# Nanobody variants against a heterokaryon incompatibility domain-containing protein

The target is a heterokaryon incompatibility domain-containing protein from Pezizomycotina.

Target sequence: MTTYTLSIVVYGEGDDPNNRSHWAIVFHGAGADRGNLLQVSLIDRDRLWYQFDRRDDIAILSQNSEGYFQVATLTASQRVQAISIISKEPPPRNGRDRCQDWTMNCLIALEAEDLVPPGTSEWINGLVGRSATGLAQAVGGRWIANSR

Starting nanobody, numbered sequentially along the chain: QVQLVESGGGSVQAGGSLRLSCAASGKIDSIFQMGWFRQAPGKEREGVAALDTLAGSTYYADSVKGRFTVSLDNAKNTVYLQMNSLKPEDTALYYCAAINEFIVLTLKASDYNYWGQGTQVTVSA

The two are predicted to dock like this:
Amino acid sequence: MTTYTLSIVVYGEGDDPNNRSHWAIVFHGAGADRGNLLQVSLIDRDRLWYQFDRRDDIAILSQNSEGYFQVATLTASQRVQAISIISKEPPPRNGRDRCQDWTMNCLIALEAEDLVPPGTSEWINGLVGRSATGLAQAVGGRWIANSR
Amino acid sequence: QVQLVESGGGSVQAGGSLRLSCAASGKIDSIFQMGWFRQAPGKEREGVAALDTLAGSTYYADSVKGRFTVSLDNAKNTVYLQMNSLKPEDTALYYCAAINEFIVLTLKASDYNYWGQGTQVTVSA
């Protein structure tokens, strides 16, 4: 049976409160180095208006990434459902919320549909705003560092 | 803090080619888009080309499509602008610029956080 991993990729150290790390959701096979990336990208930097941004067949680790951590394992059918839910999550438009807040809302929606384990949203909520170093420490063995 | 240093400008006859380089240093792991802009005397600065540093996607001003190519060398943290089939109207001071957030590909100068000092390109008839 083919299974997929839902992970969060972390871009930038994010040790400045005014310049948090960027988060993206990635779906990938076990041990794979490429996946499908789902995120929000800014349309207007000053107003913090975002739009949904999907990129297929992309390297999970890049020059820009600090690392990623595993959140959940999904069947092929669960992956299809999760992507549909994530793709419909409203991008931030309130002038305050950013990519991490949107990622959090995606996980809440997925948990409501039993696509991630119970308690996932609470766990990830405790990680929002942390630096990449702080994230790596908090998620322990789930962390896969970019060895660049 | 990101520093951008352009090089490769010069004089060339119409129809010729030049390759501009932009070396990035500092907190470069937070740079998600690089762009090239140009400003001719008496004109407003205009976007030329943009590149998404993650996916390598590119976007070009209509005036340079098919003639200019932007590319990235991750190992050297260097972005290039290959300019072919140069015309006198390409004469300008060329700037490298960078964005430290994930944003849609953009040629709006106001979206760019970091700027180089520029390199002169002169194309004679």

All structures and effects on binding described here are computed, and however plausible they look, none has been measured.

## Ile103→Met

Ile103→Met, in the binder's CDR3, is predicted to be beneficial. Both side chains rest against Leu42 on a target strand, so the contact itself does not explain the gain. Unbranched methionine may let its neighbours settle differently: binder Phe32 now reaches target His22, and binder Phe102 trades target Tyr11 for Val40. This variant becomes the baseline.

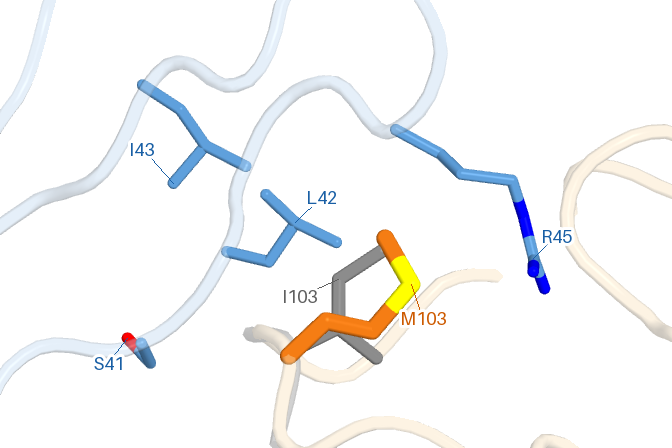
Ile103→Met beside target Ser41, Leu42, Ile43 and Arg45, with the old side chain gray, the new one orange and target residues blue. In every panel, a dashed line is a polar contact in that particular model; a bond that most other predictions lack is treated as absent in the text.

## Asn100→Val

The CDR3 change Asn100→Val is predicted to be neutral. The asparagine only grazes target Asn19 and Arg45, and valine finds no lasting partner, so there seems little to lose. A salt bridge from binder Glu101 to target Arg98 also disappears without evident cost. The baseline keeps Asn100.

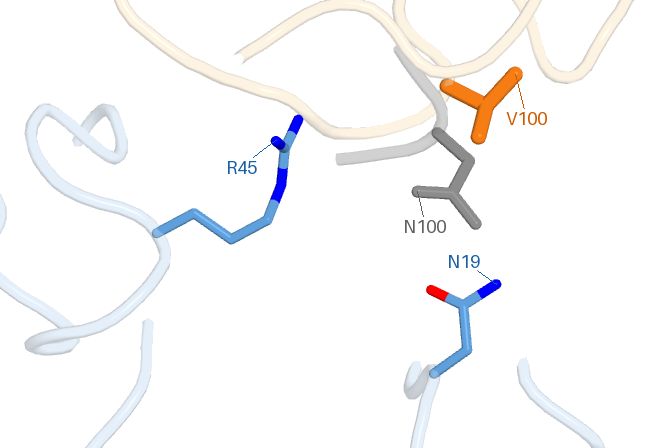
Asn100→Val with target Asn19 and Arg45.

## Asp29→Trp + Ile31→Ser + Asp52→Gln + Asn113→Tyr

Together, these changes are predicted to be deleterious. In CDR1, Trp29 gives up the aspartate's links to target Glu13 and Arg148 for a backbone hydrogen bond to Asn64, while Ser31 keeps its own backbone bond there. In CDR2, Gln52 reduces a salt bridge with target Arg55 to a hydrogen bond. In CDR3, Tyr113 lies against target Arg45 instead of hydrogen bonding to it. Weaker pairing with the arginines may be responsible, but no single change can be blamed. None is kept.

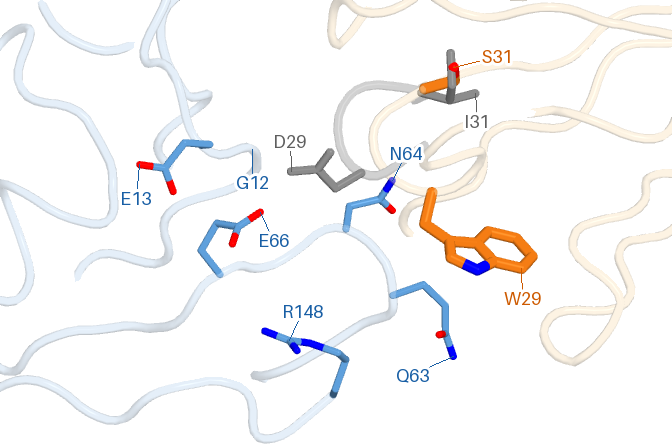
Asp29→Trp and Ile31→Ser near target Glu13, Asn64, Glu66 and Arg148.

## Asn113→Asp

On its own, Asn113→Asp is predicted to be helpful. The hydrogen bond to Arg45, on a target loop, becomes a salt bridge, while binder Glu101 loses its bridge to the same arginine. Aspartate has nearly the shape of asparagine, so the added negative charge is the likely source of the gain. Asp113 joins the baseline.

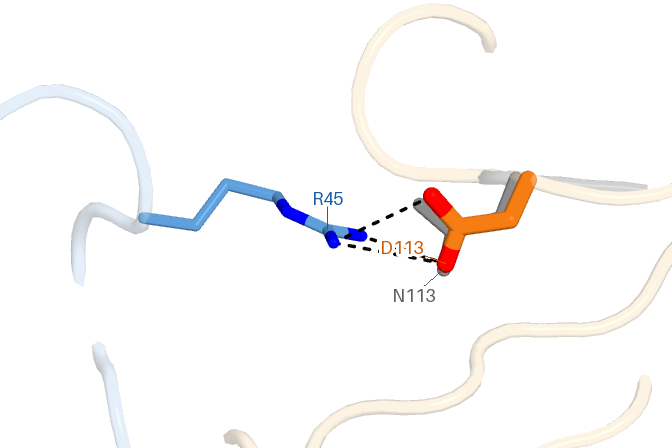
Asn113→Asp with target Arg45.

## Asp29→Ser

Asp29→Ser is predicted to be harmless, though it brings no gain. Aspartate hydrogen bonds to the backbone of target Glu13 but sits near the like charge of Glu66. Serine instead hydrogen bonds to Glu66 and settles against Asn64. Relief from repulsion may simply offset the lost bond, and Asp29 stays.

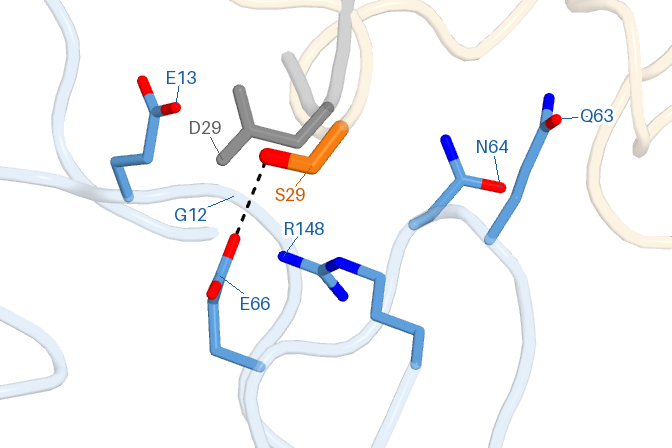
Asp29→Ser near target Glu13, Asn64 and Glu66.

## Tyr112→Trp

Enlarging this CDR3 ring with Tyr112→Trp is predicted to be neutral. Either residue merely brushes target Arg45, so the extra aromatic surface apparently has nothing to cover. The baseline is unchanged.

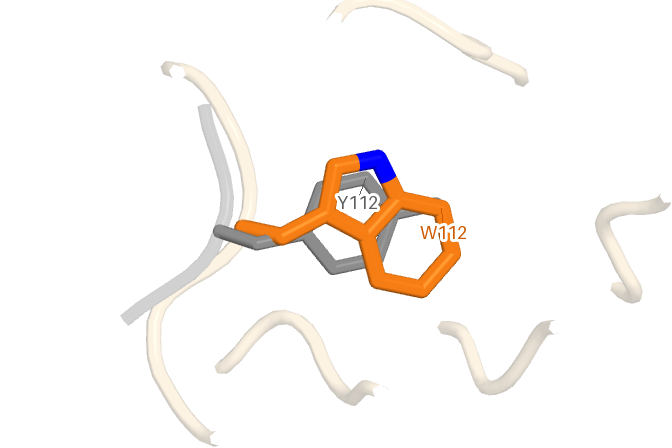
Tyr112→Trp, with no target residue close enough to be drawn.

## Phe32→Ala

In CDR1, Phe32→Ala is predicted to be harmful. The phenyl ring lies against target Tyr11, His22 and Asn64, whereas alanine scarcely reaches Asn64. Binder Phe102 picks up contacts with Tyr11 and Asn64 but lets go of target Gln39 and Val40. The ring at position 32 probably fills a space that its neighbour cannot cover without a cost, and it is retained.

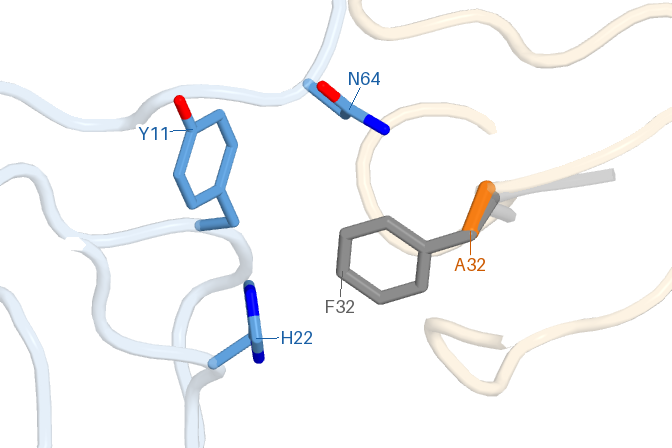
Phe32→Ala with target Tyr11, His22 and Asn64.

## Asp29→Tyr + Leu54→Asp + Ala55→Asp + Asn100→Lys

This combination is predicted to be beneficial. In CDR2, Leu54 had rested against target Tyr11, Leu37, Arg55 and Ile58. Asp54 instead hydrogen bonds to a polar target loop, at Ser62 and the backbone of Gln63 and Asn64. Binder Asp55 turns the alanine's simple contact with target Arg55 into a salt bridge, as binder Asp52 loses its own.

Tyr29 removes the like charge near target Glu66, leans on Arg148 and bonds through its backbone to Asn64. Lys100 gains packing and a backbone hydrogen bond at target Asn19, and binder Lys108 pairs with target Asp46. The CDR2 polar network is an attractive explanation, but the credit cannot be divided. All four changes enter the baseline.

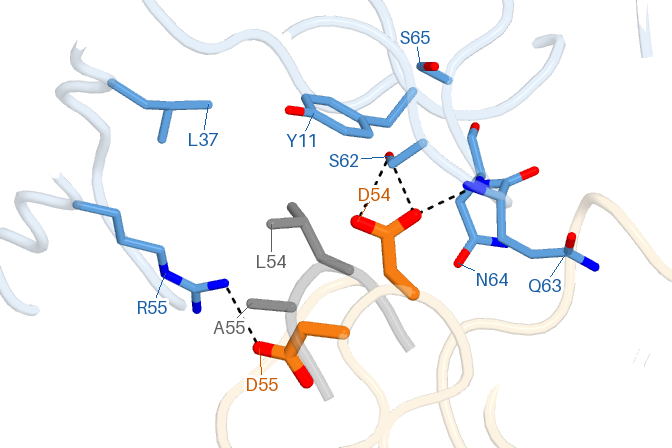
Leu54→Asp and Ala55→Asp near target Tyr11, Arg55, Ser62, Gln63 and Asn64.

## Asp52→Glu

Lengthening the acid with Asp52→Glu is predicted to be neutral. Asp52 now has no stable partner, and glutamate reaches far enough to form a salt bridge with target Arg55. That arginine is already paired with binder Asp55, however, and some CDR3 packing on target Leu42 and Arg45 is lost, which may cancel any benefit. Asp52 remains.

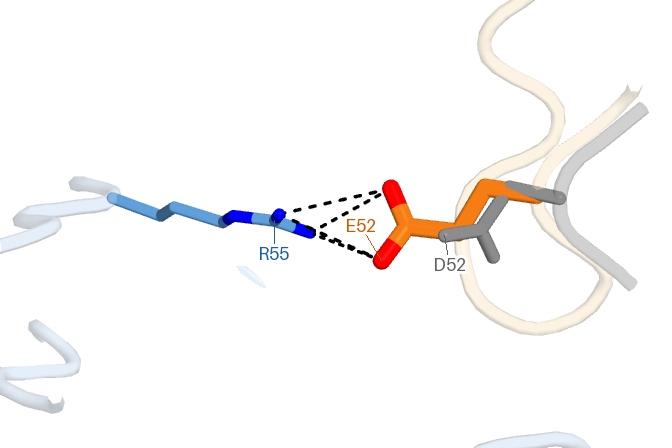
Asp52→Glu with target Arg55.

## Met34→Phe

Met34→Phe, in CDR1, is predicted to be harmless. Neither residue makes lasting contact with the target, and this position usually points into a nanobody's core. With nothing gained, the baseline keeps methionine.

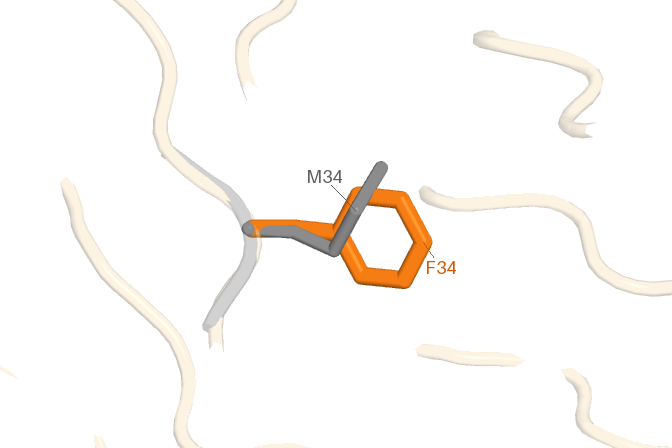
Met34→Phe, with no target residue near enough to show.

## Tyr29→Arg + Asp54→Ser + Ile99→Glu + Glu101→Ile

As a set, these changes are predicted to be deleterious. New salt bridges do form, from Arg29 to target Glu66 and from Glu99 to target Arg45. But Ser54, although it hydrogen bonds to target Arg55, keeps only the backbone bond to Asn64 from the aspartate's loop network. Ile101 loses the bridge to target Arg98 and the packing on Leu42. These losses plausibly outweigh the new pairs, and the variant is dropped.

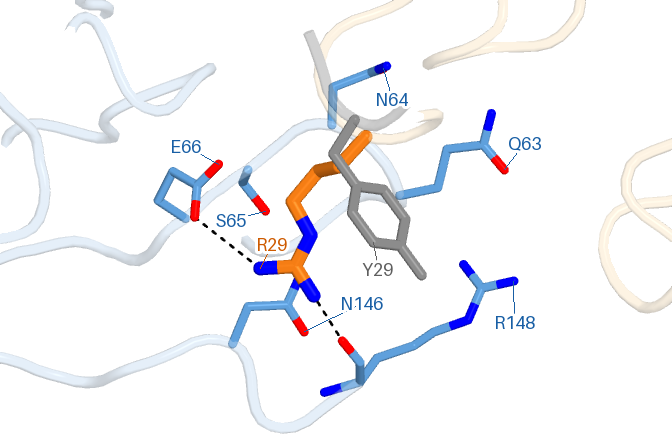
Tyr29→Arg near target Asn64, Glu66 and Arg148.

## Phe102→Tyr

Adding a hydroxyl with Phe102→Tyr is predicted to be neutral. Phenylalanine sits against the target's strands at His22, Gln39 and Ser41. Tyrosine exchanges Ser41 for Tyr11 and hydrogen bonds to Gln39. Such a bond may do little more than repay the cost of taking the hydroxyl out of water. Phe102 stays.

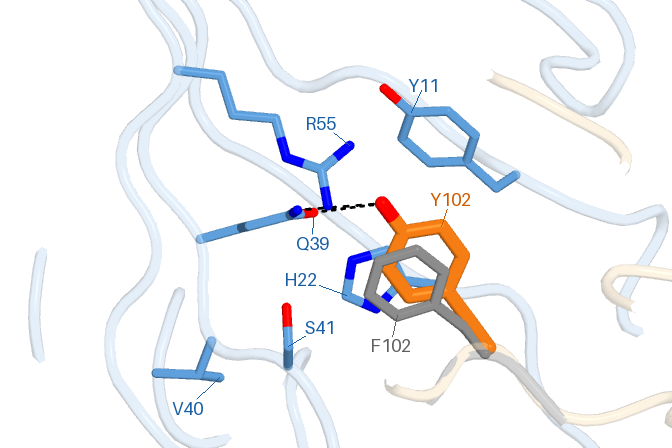
Phe102→Tyr with target Tyr11, His22, Gln39 and Ser41.

## Glu101→Asp + Phe102→Tyr + Val104→Ile + Asp113→Ala

These CDR3 changes are predicted to be harmful in combination. Asp101 bridges to both target Arg45 and Arg98, and Tyr102 behaves as it did alone. Ile104 preserves the backbone pairing with target Leu42 and the contact with Ile43, but no longer packs against Leu42. Ala113 loses its hold on target Arg45 entirely. Given the earlier gain from Asp113, its removal is the leading suspect, though it is not isolated here. The baseline stands.

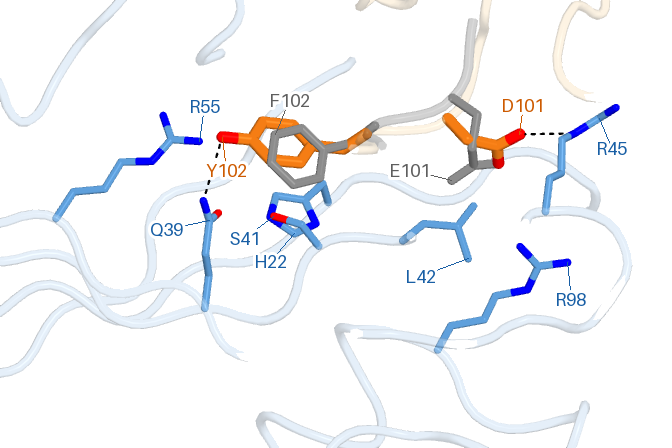
Phe102→Tyr and Glu101→Asp near target His22, Gln39, Leu42, Arg45 and Arg98.

## Tyr29→Ser + Lys100→Asn + Glu101→Ile + Phe102→Pro

The joint effect of these changes is predicted to be deleterious. Ser29 hardly meets target Asn64, Asn100 leaves target Asn19 for a hydrogen bond to Arg45, and Ile101 cannot pair with target Arg98. Pro102 keeps only the contact with target His22. Proline also restricts the backbone and lacks an amide hydrogen, which could be awkward in a segment lying along a target strand. The causes cannot be separated, and none of the changes is carried forward.

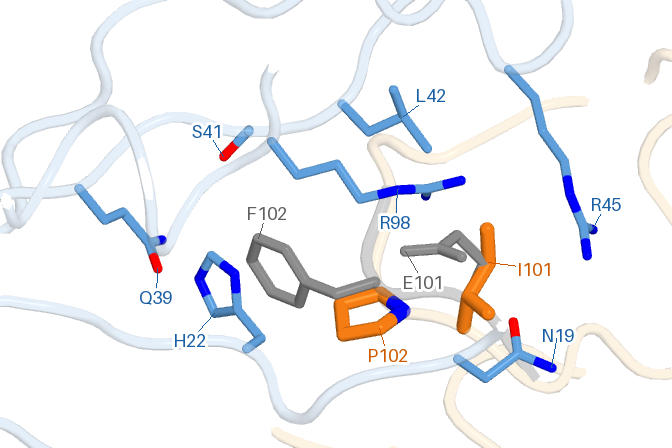
Glu101→Ile and Phe102→Pro near target Asn19, His22, Gln39, Leu42 and Arg98.

## Asp111→Gly

Asp111→Gly, in CDR3, is predicted to be harmful. The backbone hydrogen bond to target Arg45 survives, but the salt bridge between binder Lys108 and target Asp46 is lost. Glycine may loosen this stretch of the loop, and it also removes a negative charge near Arg45. Asp111 is kept.

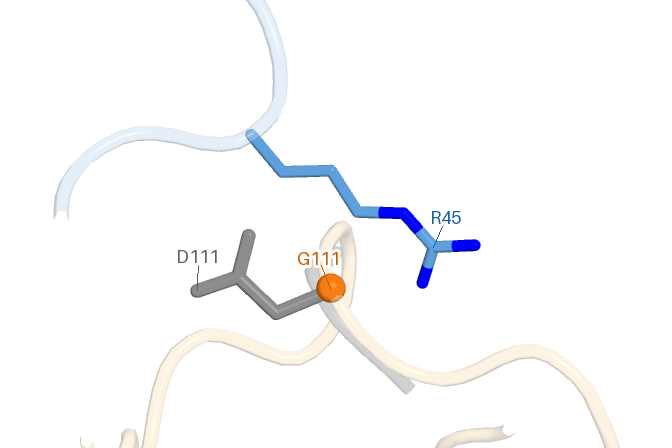
Asp111→Gly with target Arg45.

## Phe102→Thr

Replacing the ring through Phe102→Thr is predicted to be neutral. Threonine keeps the contact with target His22 but not those with Gln39 and Ser41, and CDR1 loses backbone bonds to target Asn64. A new salt bridge from binder Glu101 to target Arg45 may compensate, although the contacts do not fully explain this tolerance. The baseline retains Phe102, but an aromatic residue seems not to be required here.

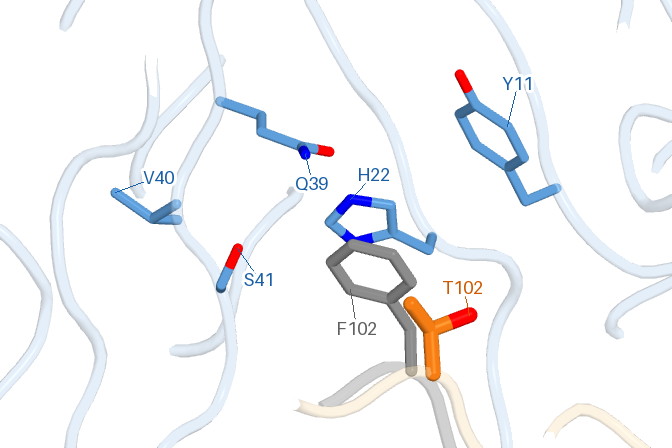
Phe102→Thr with target His22, Gln39 and Ser41.

## Tyr29→Gln

Tyr29→Gln is predicted to be harmless. Tyrosine's packing on target Arg148 and its backbone bond to Asn64 both vanish, and glutamine makes no persistent contact in their place. This suggests that position 29 adds little, even when it touches the target. Tyr29 stays.

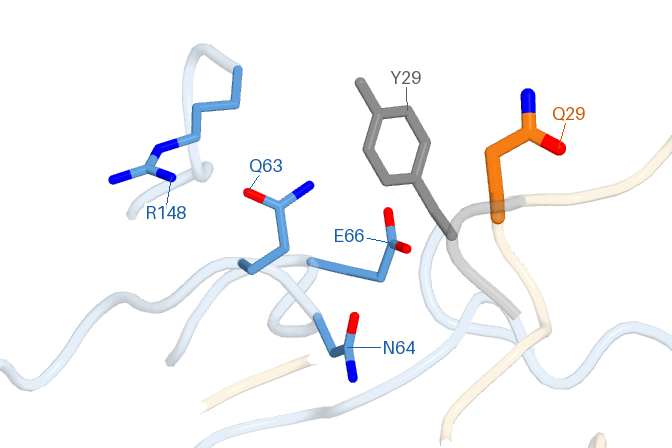
Tyr29→Gln near target Asn64, Glu66 and Arg148.

## Tyr29→Arg

Taken alone, Tyr29→Arg is predicted to be neutral. Arginine keeps the backbone bond to target Asn64, forms a salt bridge with Glu66 and reaches Asn146, while binder Asp54 loses part of its grip on target Gln63 and Asn64. The trade appears even, so the baseline is unchanged. It also suggests that the earlier combination containing Arg29 suffered from its other changes.

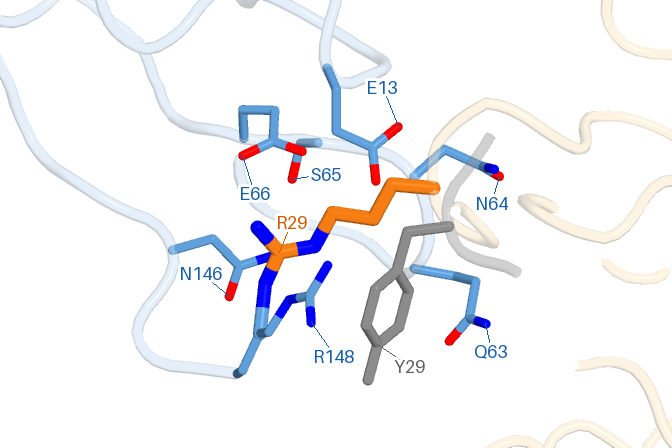
Tyr29→Arg near target Asn64, Glu66, Asn146 and Arg148.

## What the predictions favor

The best design carries Asp29→Tyr + Leu54→Asp + Ala55→Asp + Asn100→Lys + Ile103→Met + Asn113→Asp. It is predicted to be far better than the starting nanobody, with a confidently modelled interface.

Final sequence: QVQLVESGGGSVQAGGSLRLSCAASGKIYSIFQMGWFRQAPGKEREGVAALDTDDGSTYYADSVKGRFTVSLDNAKNTVYLQMNSLKPEDTALYYCAAIKEFMVLTLKASDYDYWGQGTQVTVSA

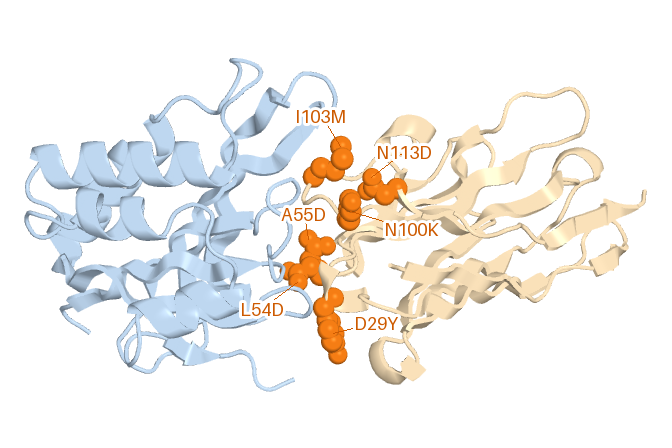
The final complex, with the target pale blue, the binder pale orange and the side chains that differ from the start as orange spheres.

The predictions favor a CDR3 that lies along the target's strand at Leu42 and Ile43, with Val104 pairing backbone to backbone and methionine preferred to isoleucine at binder position 103. In CDR1, they favor a large ring at position 32 against target Tyr11 and Asn64.

Around this core, the target's arginines appear to want acidic partners. The clearest case is binder Asp113 facing target Arg45, with Asp111 helping nearby. Binder Glu101 pairs with target Arg98, binder Asp55 with target Arg55, and binder Asp54 hydrogen bonds to the target loop from Ser62 to Asn64. Support for these three, and for Lys100 against target Asn19, comes only from combined changes.

Binder positions 29, 34, 52, 102 and 112 tolerate the single changes tried, and extra salt bridges from positions 29 or 52 bring no predicted gain. The predictions argue against shrinking Phe32 to alanine or placing glycine at position 111 and, less certainly, against removing the acids at positions 54, 101 and 113 or putting proline at position 102.